User: The target is a bacterial six-bladed beta-propeller: MREGNAIYQVDIEGNQLQRIAGTGEQGYTGDGGLAINCTFNGPKGIAYSRQDHCLYIVDTENHIIRRMSLATGIIDTVLGNGERGDGPDGDPLNCMTDRPHGVCVHEGIVYVTDSESHRVRAISGLM

My starting design is a 75-residue minibinder: SKMKKAVKKLAEAFKKSDDPLLKSLVPGYVTVDPDDPDVGWVVPNVPKLKEPVTKEQIEKVKQKIIDFIKKELSQ

Here is the predicted structure of the unmutated complex.
């Protein structure tokens, strides 16, 4: 039974703690579809963005950042390609990372702690 | 925020638990909706479990988590 490899929503007024992303299985599947049906590999960091009503999720052992729309439930990759590496800068989907851990959103820019590359990366233009 | 603090306190309490299921649901990272103090999102920090767990056991743990956070937010 797998309660990891998933994201949970806490809603105290609604008395709910609900899995909203990830099946619990380890993997890198489900982009373009409903987040509840996707797989993650050891996700760590997470940040809510009010500007686009999305969750940005650090899918650490897949070496990527995922974005889930809370309005539609759709999940996609916004940084990385699943391969472990360090760059290159430019197109975020060609930029490899190395076990990123943290993410935050500030003024429409997504900042990522690319831990094993020893860098902070910034992604603009997503929202 | 009060939600982030409540979740941190929950994590500390669950790390001390003898129950492997409670330890498996310890939140590692949390984010919140600044416009809705009752809503947040958590990523569990999960060690590997070897034993199957029933749906009833899971729902009881989920309710314990909610009750803990609710109590902390009421302070």
């Amino acid at each position: 039974m797998r309660e990891g490899n998933a994201i949970y929503q806490v809603d105290i007024e609604g008395n709910q703690l609900q899995r909203i992303a990830g099946t619990g299985e380890q993997g890198y599947t489900g982009d373009g579809g409903l987040a509840i049906n996707c797989t993650f590999n050891g996700p760590k960091g997470i940040a809510y963005s009010r500007q686009d009503h999305c969750l940005y999720i650090v899918d650490t052992e897949n070496h990527i950042i995922r974005r889930m729309s809370l309005a539609t439930g759709i999940i996609d990759t916004v940084l990385g390609n699943g391969e472990r590496g360090d760059g290159p800068d430019g197109d975020p989907l060609n930029c490899m990372t190395d076990r990123p851990h943290g993410v935050c959103v500030h003024e429409g820019i997504v900042y990522v702690t690319d831990s094993e590359s020893h860098r902070v990366r910034a992604i603009s233009g997503l929202m | 925020s009060k939600m982030k603090k409540a979740v941190k306190k929950l994590a500390e309490a669950f790390k001390k638990s003898d129950d492997p299921l409670l330890k498996s649901l310890v939140p590692g990272y949390v984010t919140v909706d600044p416009d809705d103090p009752d809503v947040g999102w958590v990523v569990p920090n999960v060690p590997k479990l070897k034993e199957p767990v029933t749906k009833e056991q899971i729902e009881k743990v989920k309710q314990k988590i909610i009750d803990f956070i609710k109590k902390e937010l009421s302070q």

How does it sit on the target?

Advisor: All structures and outcomes here are computed, and none is confirmed by experiment. The binder's second strand pairs with a target strand, through backbone hydrogen bonds from binder G40 and V42 to target V10 and Y8. Its first strand crosses the target's K44 to Y48, and its third helix lies along the target's I12 and N15 to L17. Each round makes a replacement in the baseline, the best design so far.

User: Would K to F at position 62 make a stronger or a weaker candidate?

Advisor: Weaker, the prediction suggests. The binder's K62, in the third helix, rests against target L17. Phenylalanine might seem a natural partner for leucine, but the variant has no reliable modelled placement, so its contacts cannot be read.

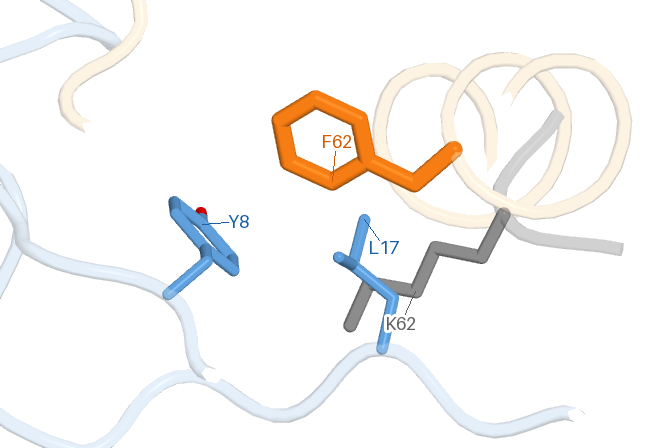
K to F at position 62 near target Y8 and L17, with the old side chain gray, the new one orange and target residues blue. Only one of the repeated predictions is pictured each time, with dashes for its possible hydrogen bonds; a bond that most other predictions lack is treated as absent in the text.

User: Thinking about I to V at position 69. Worth it?

Advisor: Probably not; binding is predicted to fall. The binder's I69, in the same helix, leans on target I12. Valine is a carbon smaller and may fill that space less well, though the variant's position on the target is too uncertain to check.

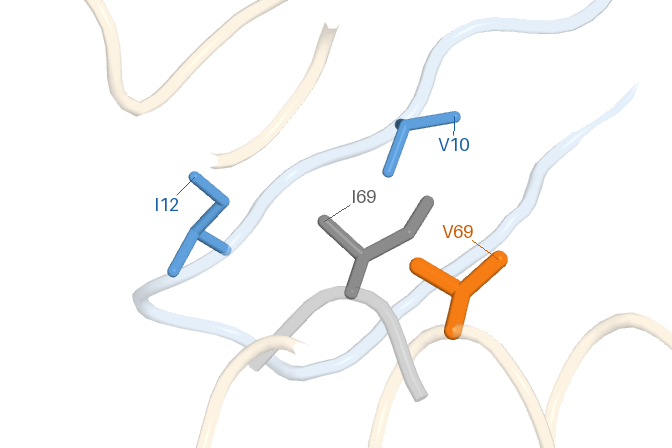
I to V at position 69, with target V10 and I12.

User: Should I prioritize T to V at position 31?

Advisor: No, predicted binding drops. The binder's T31, in the first strand, touches target I46, A47 and Y48 and hydrogen-bonds to the Y48 backbone. Valine has a similar shape but no hydroxyl. Losing that bond is a plausible cause, although no trustworthy arrangement emerges for this variant.

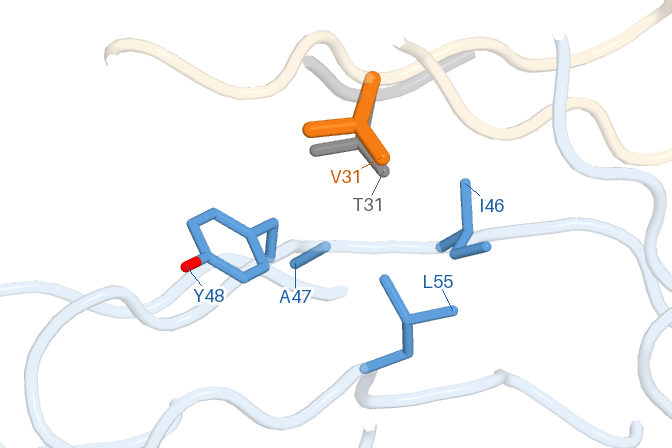
T to V at position 31, with target I46, A47, Y48 and L55.

User: State how G to S at position 40 alters the interaction.

Advisor: It is predicted to diminish it. The binder's G40 pairs with the backbone of target V10. Adding a side chain may crowd the paired strands, but that is a guess, since the serine variant is not placed with any certainty.

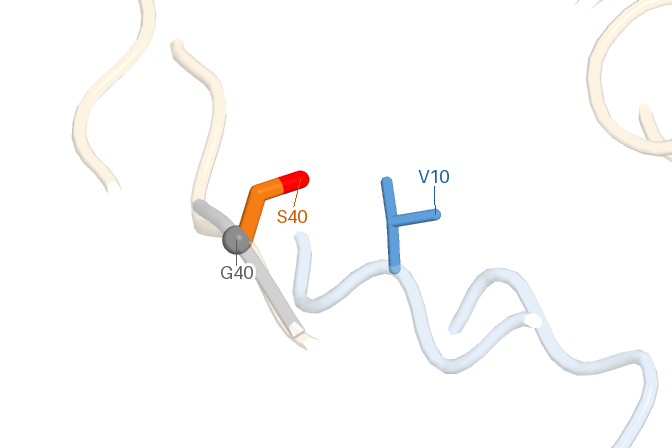
G to S at position 40, with target V10.

User: Give a verdict on V to F at position 42: tighter, looser or the same?

Advisor: Much tighter, as modelled. The binder's V42 bonds to the backbone of target Y8 and packs against that residue. Phenylalanine does both and also reaches target L17, while binder L25 comes into contact with Y8. The larger ring probably fills a hydrophobic space that valine leaves open. This variant becomes the baseline.

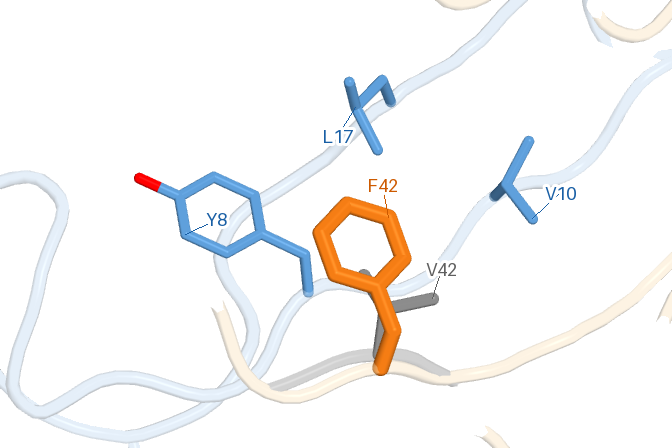
V to F at position 42, with target Y8, V10 and L17.

User: Does N to D at position 45 bind less or more avidly than that baseline?

Advisor: Far more avidly, by prediction. Neither residue makes lasting contact with the target from this binder loop. Elsewhere, binder F42 gains target V10, and binder V39 loses target Q9. The new negative charge might settle the loop or suit the surrounding charges, but the contacts do not establish a cause. The baseline now carries F42 and D45.

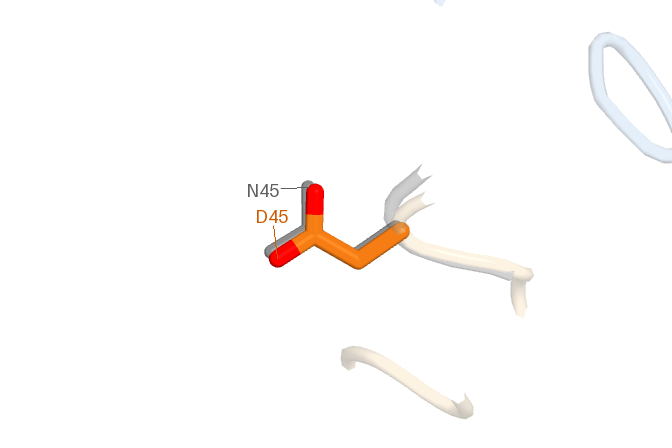
N to D at position 45, with no target residue near enough to show.

User: Is V to R at position 43 a stronger or a weaker candidate?

Advisor: Much weaker, the prediction says. The binder's V43, in the second strand, sits against target I7, P43, K44 and I46. Arginine adds hydrogen bonds to the backbone of target P43 and K44 but gives up I46, and binder F42 and I69 both lose target V10. A long, charged side chain seems a poor fit for this largely hydrophobic spot, despite the new bonds.

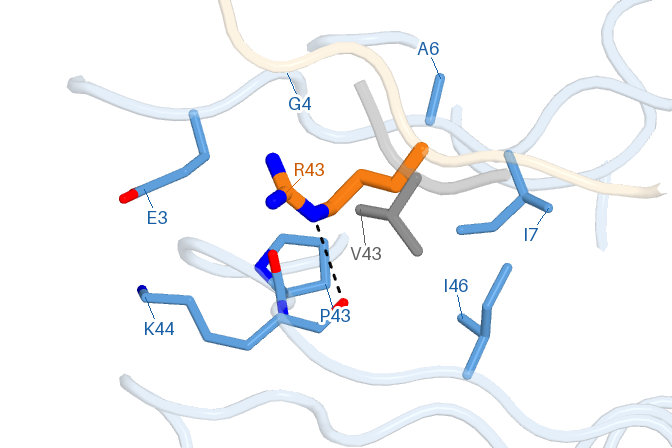
V to R at position 43, with target residues including I7, P43, K44 and I46.

User: What about V to A at position 26? Worth making?

Advisor: Probably not; a large loss of binding is expected. Neither side chain holds on to the target from this loop. However, the neighbouring binder L25 loses target Y8, while binder V46 and I58 pick up target G4 and M1. Valine may brace the loop so that L25 stays in place.

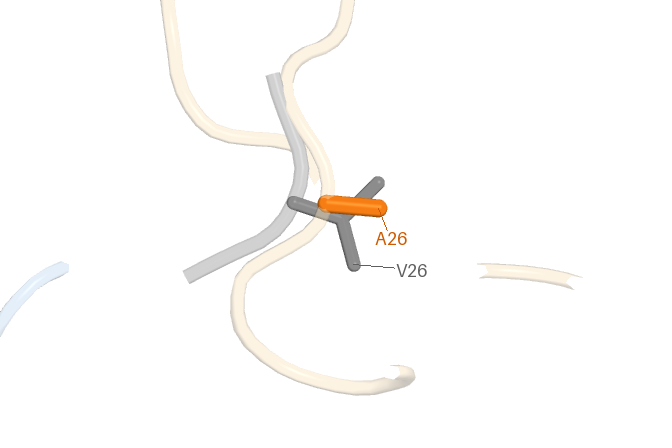
V to A at position 26, with no target residue in range.

User: Does F to I at position 42 deserve priority?

Advisor: No, predicted binding falls sharply. Isoleucine keeps the backbone bond to target Y8 but loses the packing that binder F42 has with target Y8, V10 and L17. Binder D38 gains contact with target I12, apparently to little benefit. As with the original valine, a short, branched side chain seems unable to span this site.

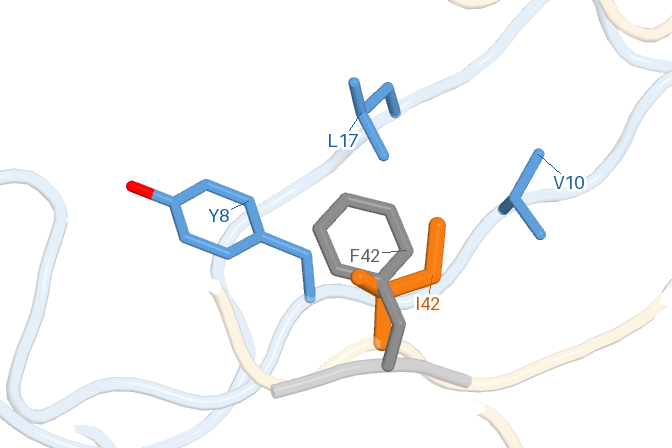
F to I at position 42, with target Y8, V10 and L17.

User: How does F to Y at position 42 change the interaction?

Advisor: The modelled interaction is greatly diminished. Tyrosine keeps the same backbone bond and the same packing against target Y8, V10 and L17, so the contacts do not explain the drop. Its hydroxyl may be crowded, or buried without a hydrogen-bond partner.

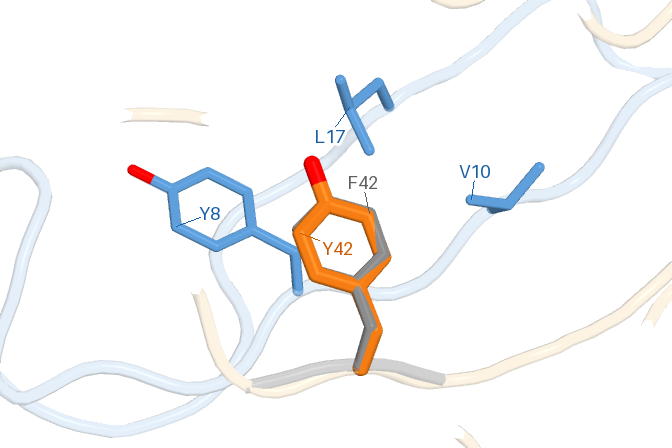
F to Y at position 42, with target Y8, V10 and L17.

User: Your verdict on L to F at position 25: tighter, looser or unchanged?

Advisor: Looser, as computed. From its loop, the binder's L25 rests on target Y8. Phenylalanine meets target E3 instead, and binder F42 loses target V10. The rigid ring may not fit where leucine does.

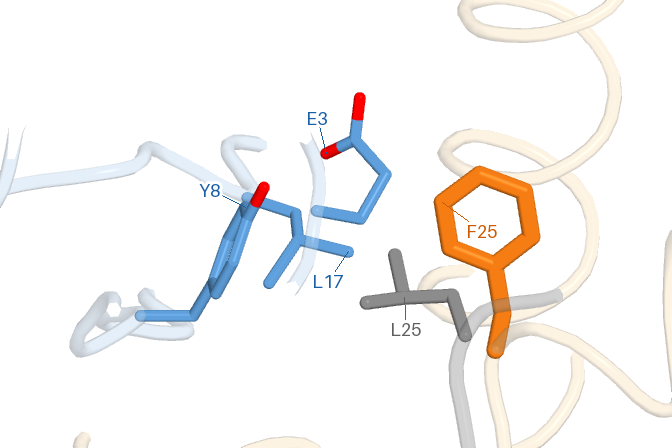
L to F at position 25, with target E3, Y8 and L17.

User: With V to A at position 61, is binding less or more avid?

Advisor: It is predicted to be far less avid. Neither residue at this position in the third helix consistently touches the target, yet binder F42 loses target V10 and binder V43 loses target I7. Valine may support the binder's own core, keeping the second strand in position.

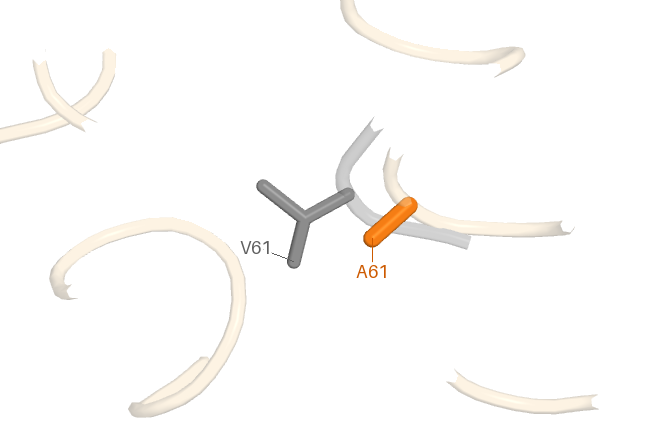
V to A at position 61, with no target residue close enough to appear.

User: Would L to V at position 25 give a stronger or a weaker candidate?

Advisor: Much weaker, going by the prediction. The binder's L25 reaches target Y8, whereas valine finds no stable partner on the target. Binder F42 and I69 also lose target V10. With phenylalanine missing Y8 too, leucine's particular length and shape seem to matter.

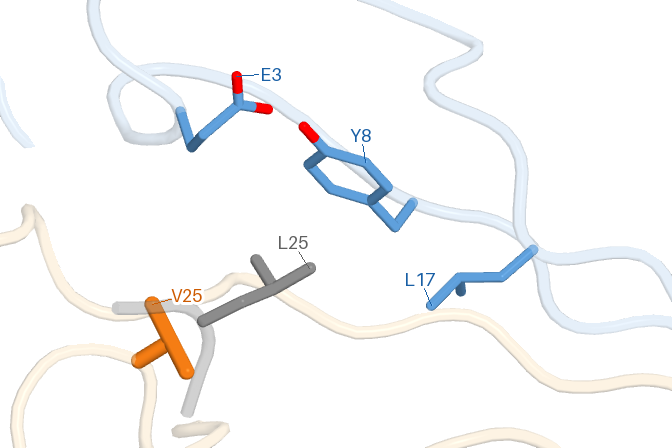
L to V at position 25, with target E3, Y8 and L17.

User: Considering Q to I at position 63. Is it worthwhile?

Advisor: Not for binding; little change is expected. The binder's Q63, in the third helix, only grazes target N15 in the baseline, and isoleucine makes no lasting contact. Binder D38 and I66 gain target I12, while D38 loses target E13. The position appears peripheral, and the baseline keeps Q63.

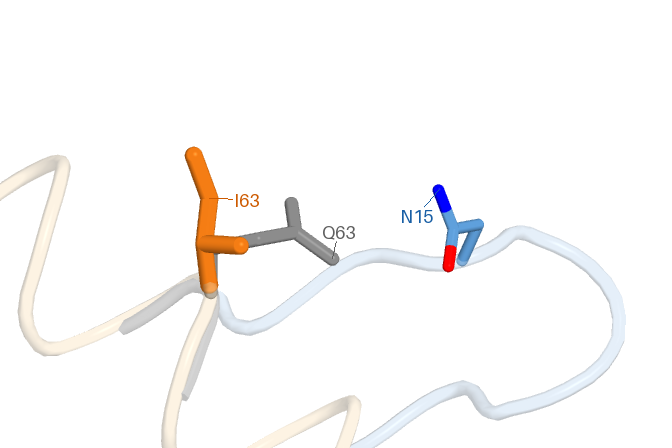
Q to I at position 63, with target N15.

User: Should K to R at position 62 go high on my list?

Advisor: No, predicted binding declines. Like the binder's K62, arginine lies against target L17, and it adds a salt bridge to target E3, so the contacts alone do not account for the loss. Since phenylalanine also fares worse, lysine's slim, flexible chain may suit this spot better than a broader group.

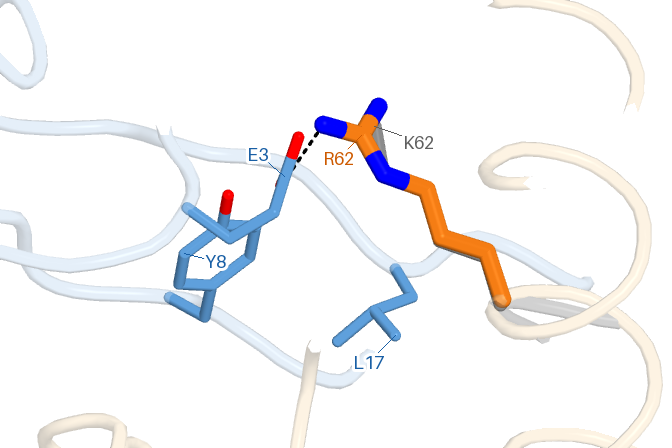
K to R at position 62, with target E3, Y8 and L17.

User: Describe what F to W at position 42 does to the interaction.

Advisor: It weakens the predicted interaction. Tryptophan preserves binder F42's backbone bond to target Y8 and its packing with target Y8, V10 and L17. But binder V43 loses target I7, and binder K48 comes near target R2, another positive charge. The bulkier ring may nudge the binder out of position.

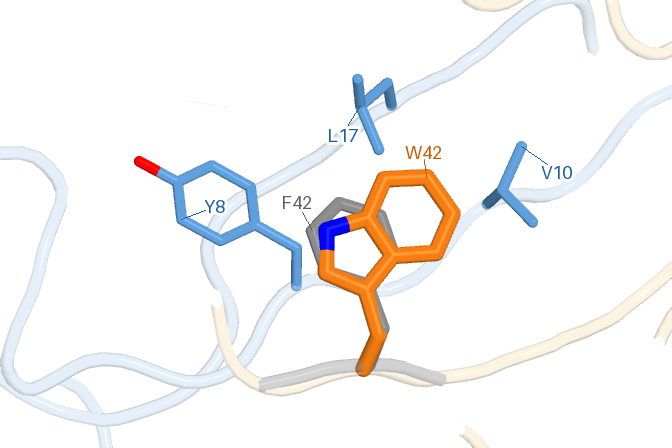
F to W at position 42, with target Y8, V10 and L17.

User: Which design comes out best overall?

Advisor: The one combining V to F at position 42 with N to D at position 45. Its interface is modelled with confidence, and it is predicted to bind far better than the starting design.

Its sequence is: SKMKKAVKKLAEAFKKSDDPLLKSLVPGYVTVDPDDPDVGWFVPDVPKLKEPVTKEQIEKVKQKIIDFIKKELSQ

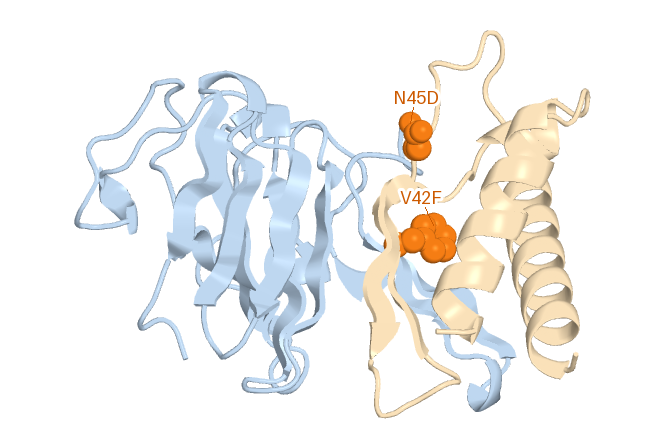
The whole final complex, with the target pale blue, the binder pale orange and the side chains that differ from the start as orange spheres.

User: So what does this target want from a binder?

Advisor: The predictions favor a strand paired with the backbone of target Y8 and V10, surrounded by closely fitted hydrophobic side chains. On the binder, that means phenylalanine at 42 to span target Y8, V10 and L17, valine at 43 against target I7 and I46, and glycine at 40. Around these, they favor leucine at 25 on target Y8, threonine at 31 bonding to target Y48, lysine at 62 on target L17, and isoleucine at 69 against target V10 and I12. Binder W41's contacts with target Q9, Y48, L55 and L70 and binder D35's salt bridge to target R50 persist, but no replacement tests them.

Positions without direct contact matter too: the predictions prefer aspartate at binder position 45 and valine over alanine at 26 and 61, while 63 tolerates isoleucine. They argue against short branched side chains or enlarged rings at 42, against phenylalanine or valine at 25, and against arginine at 43 or 62, even where it adds hydrogen bonds or a salt bridge.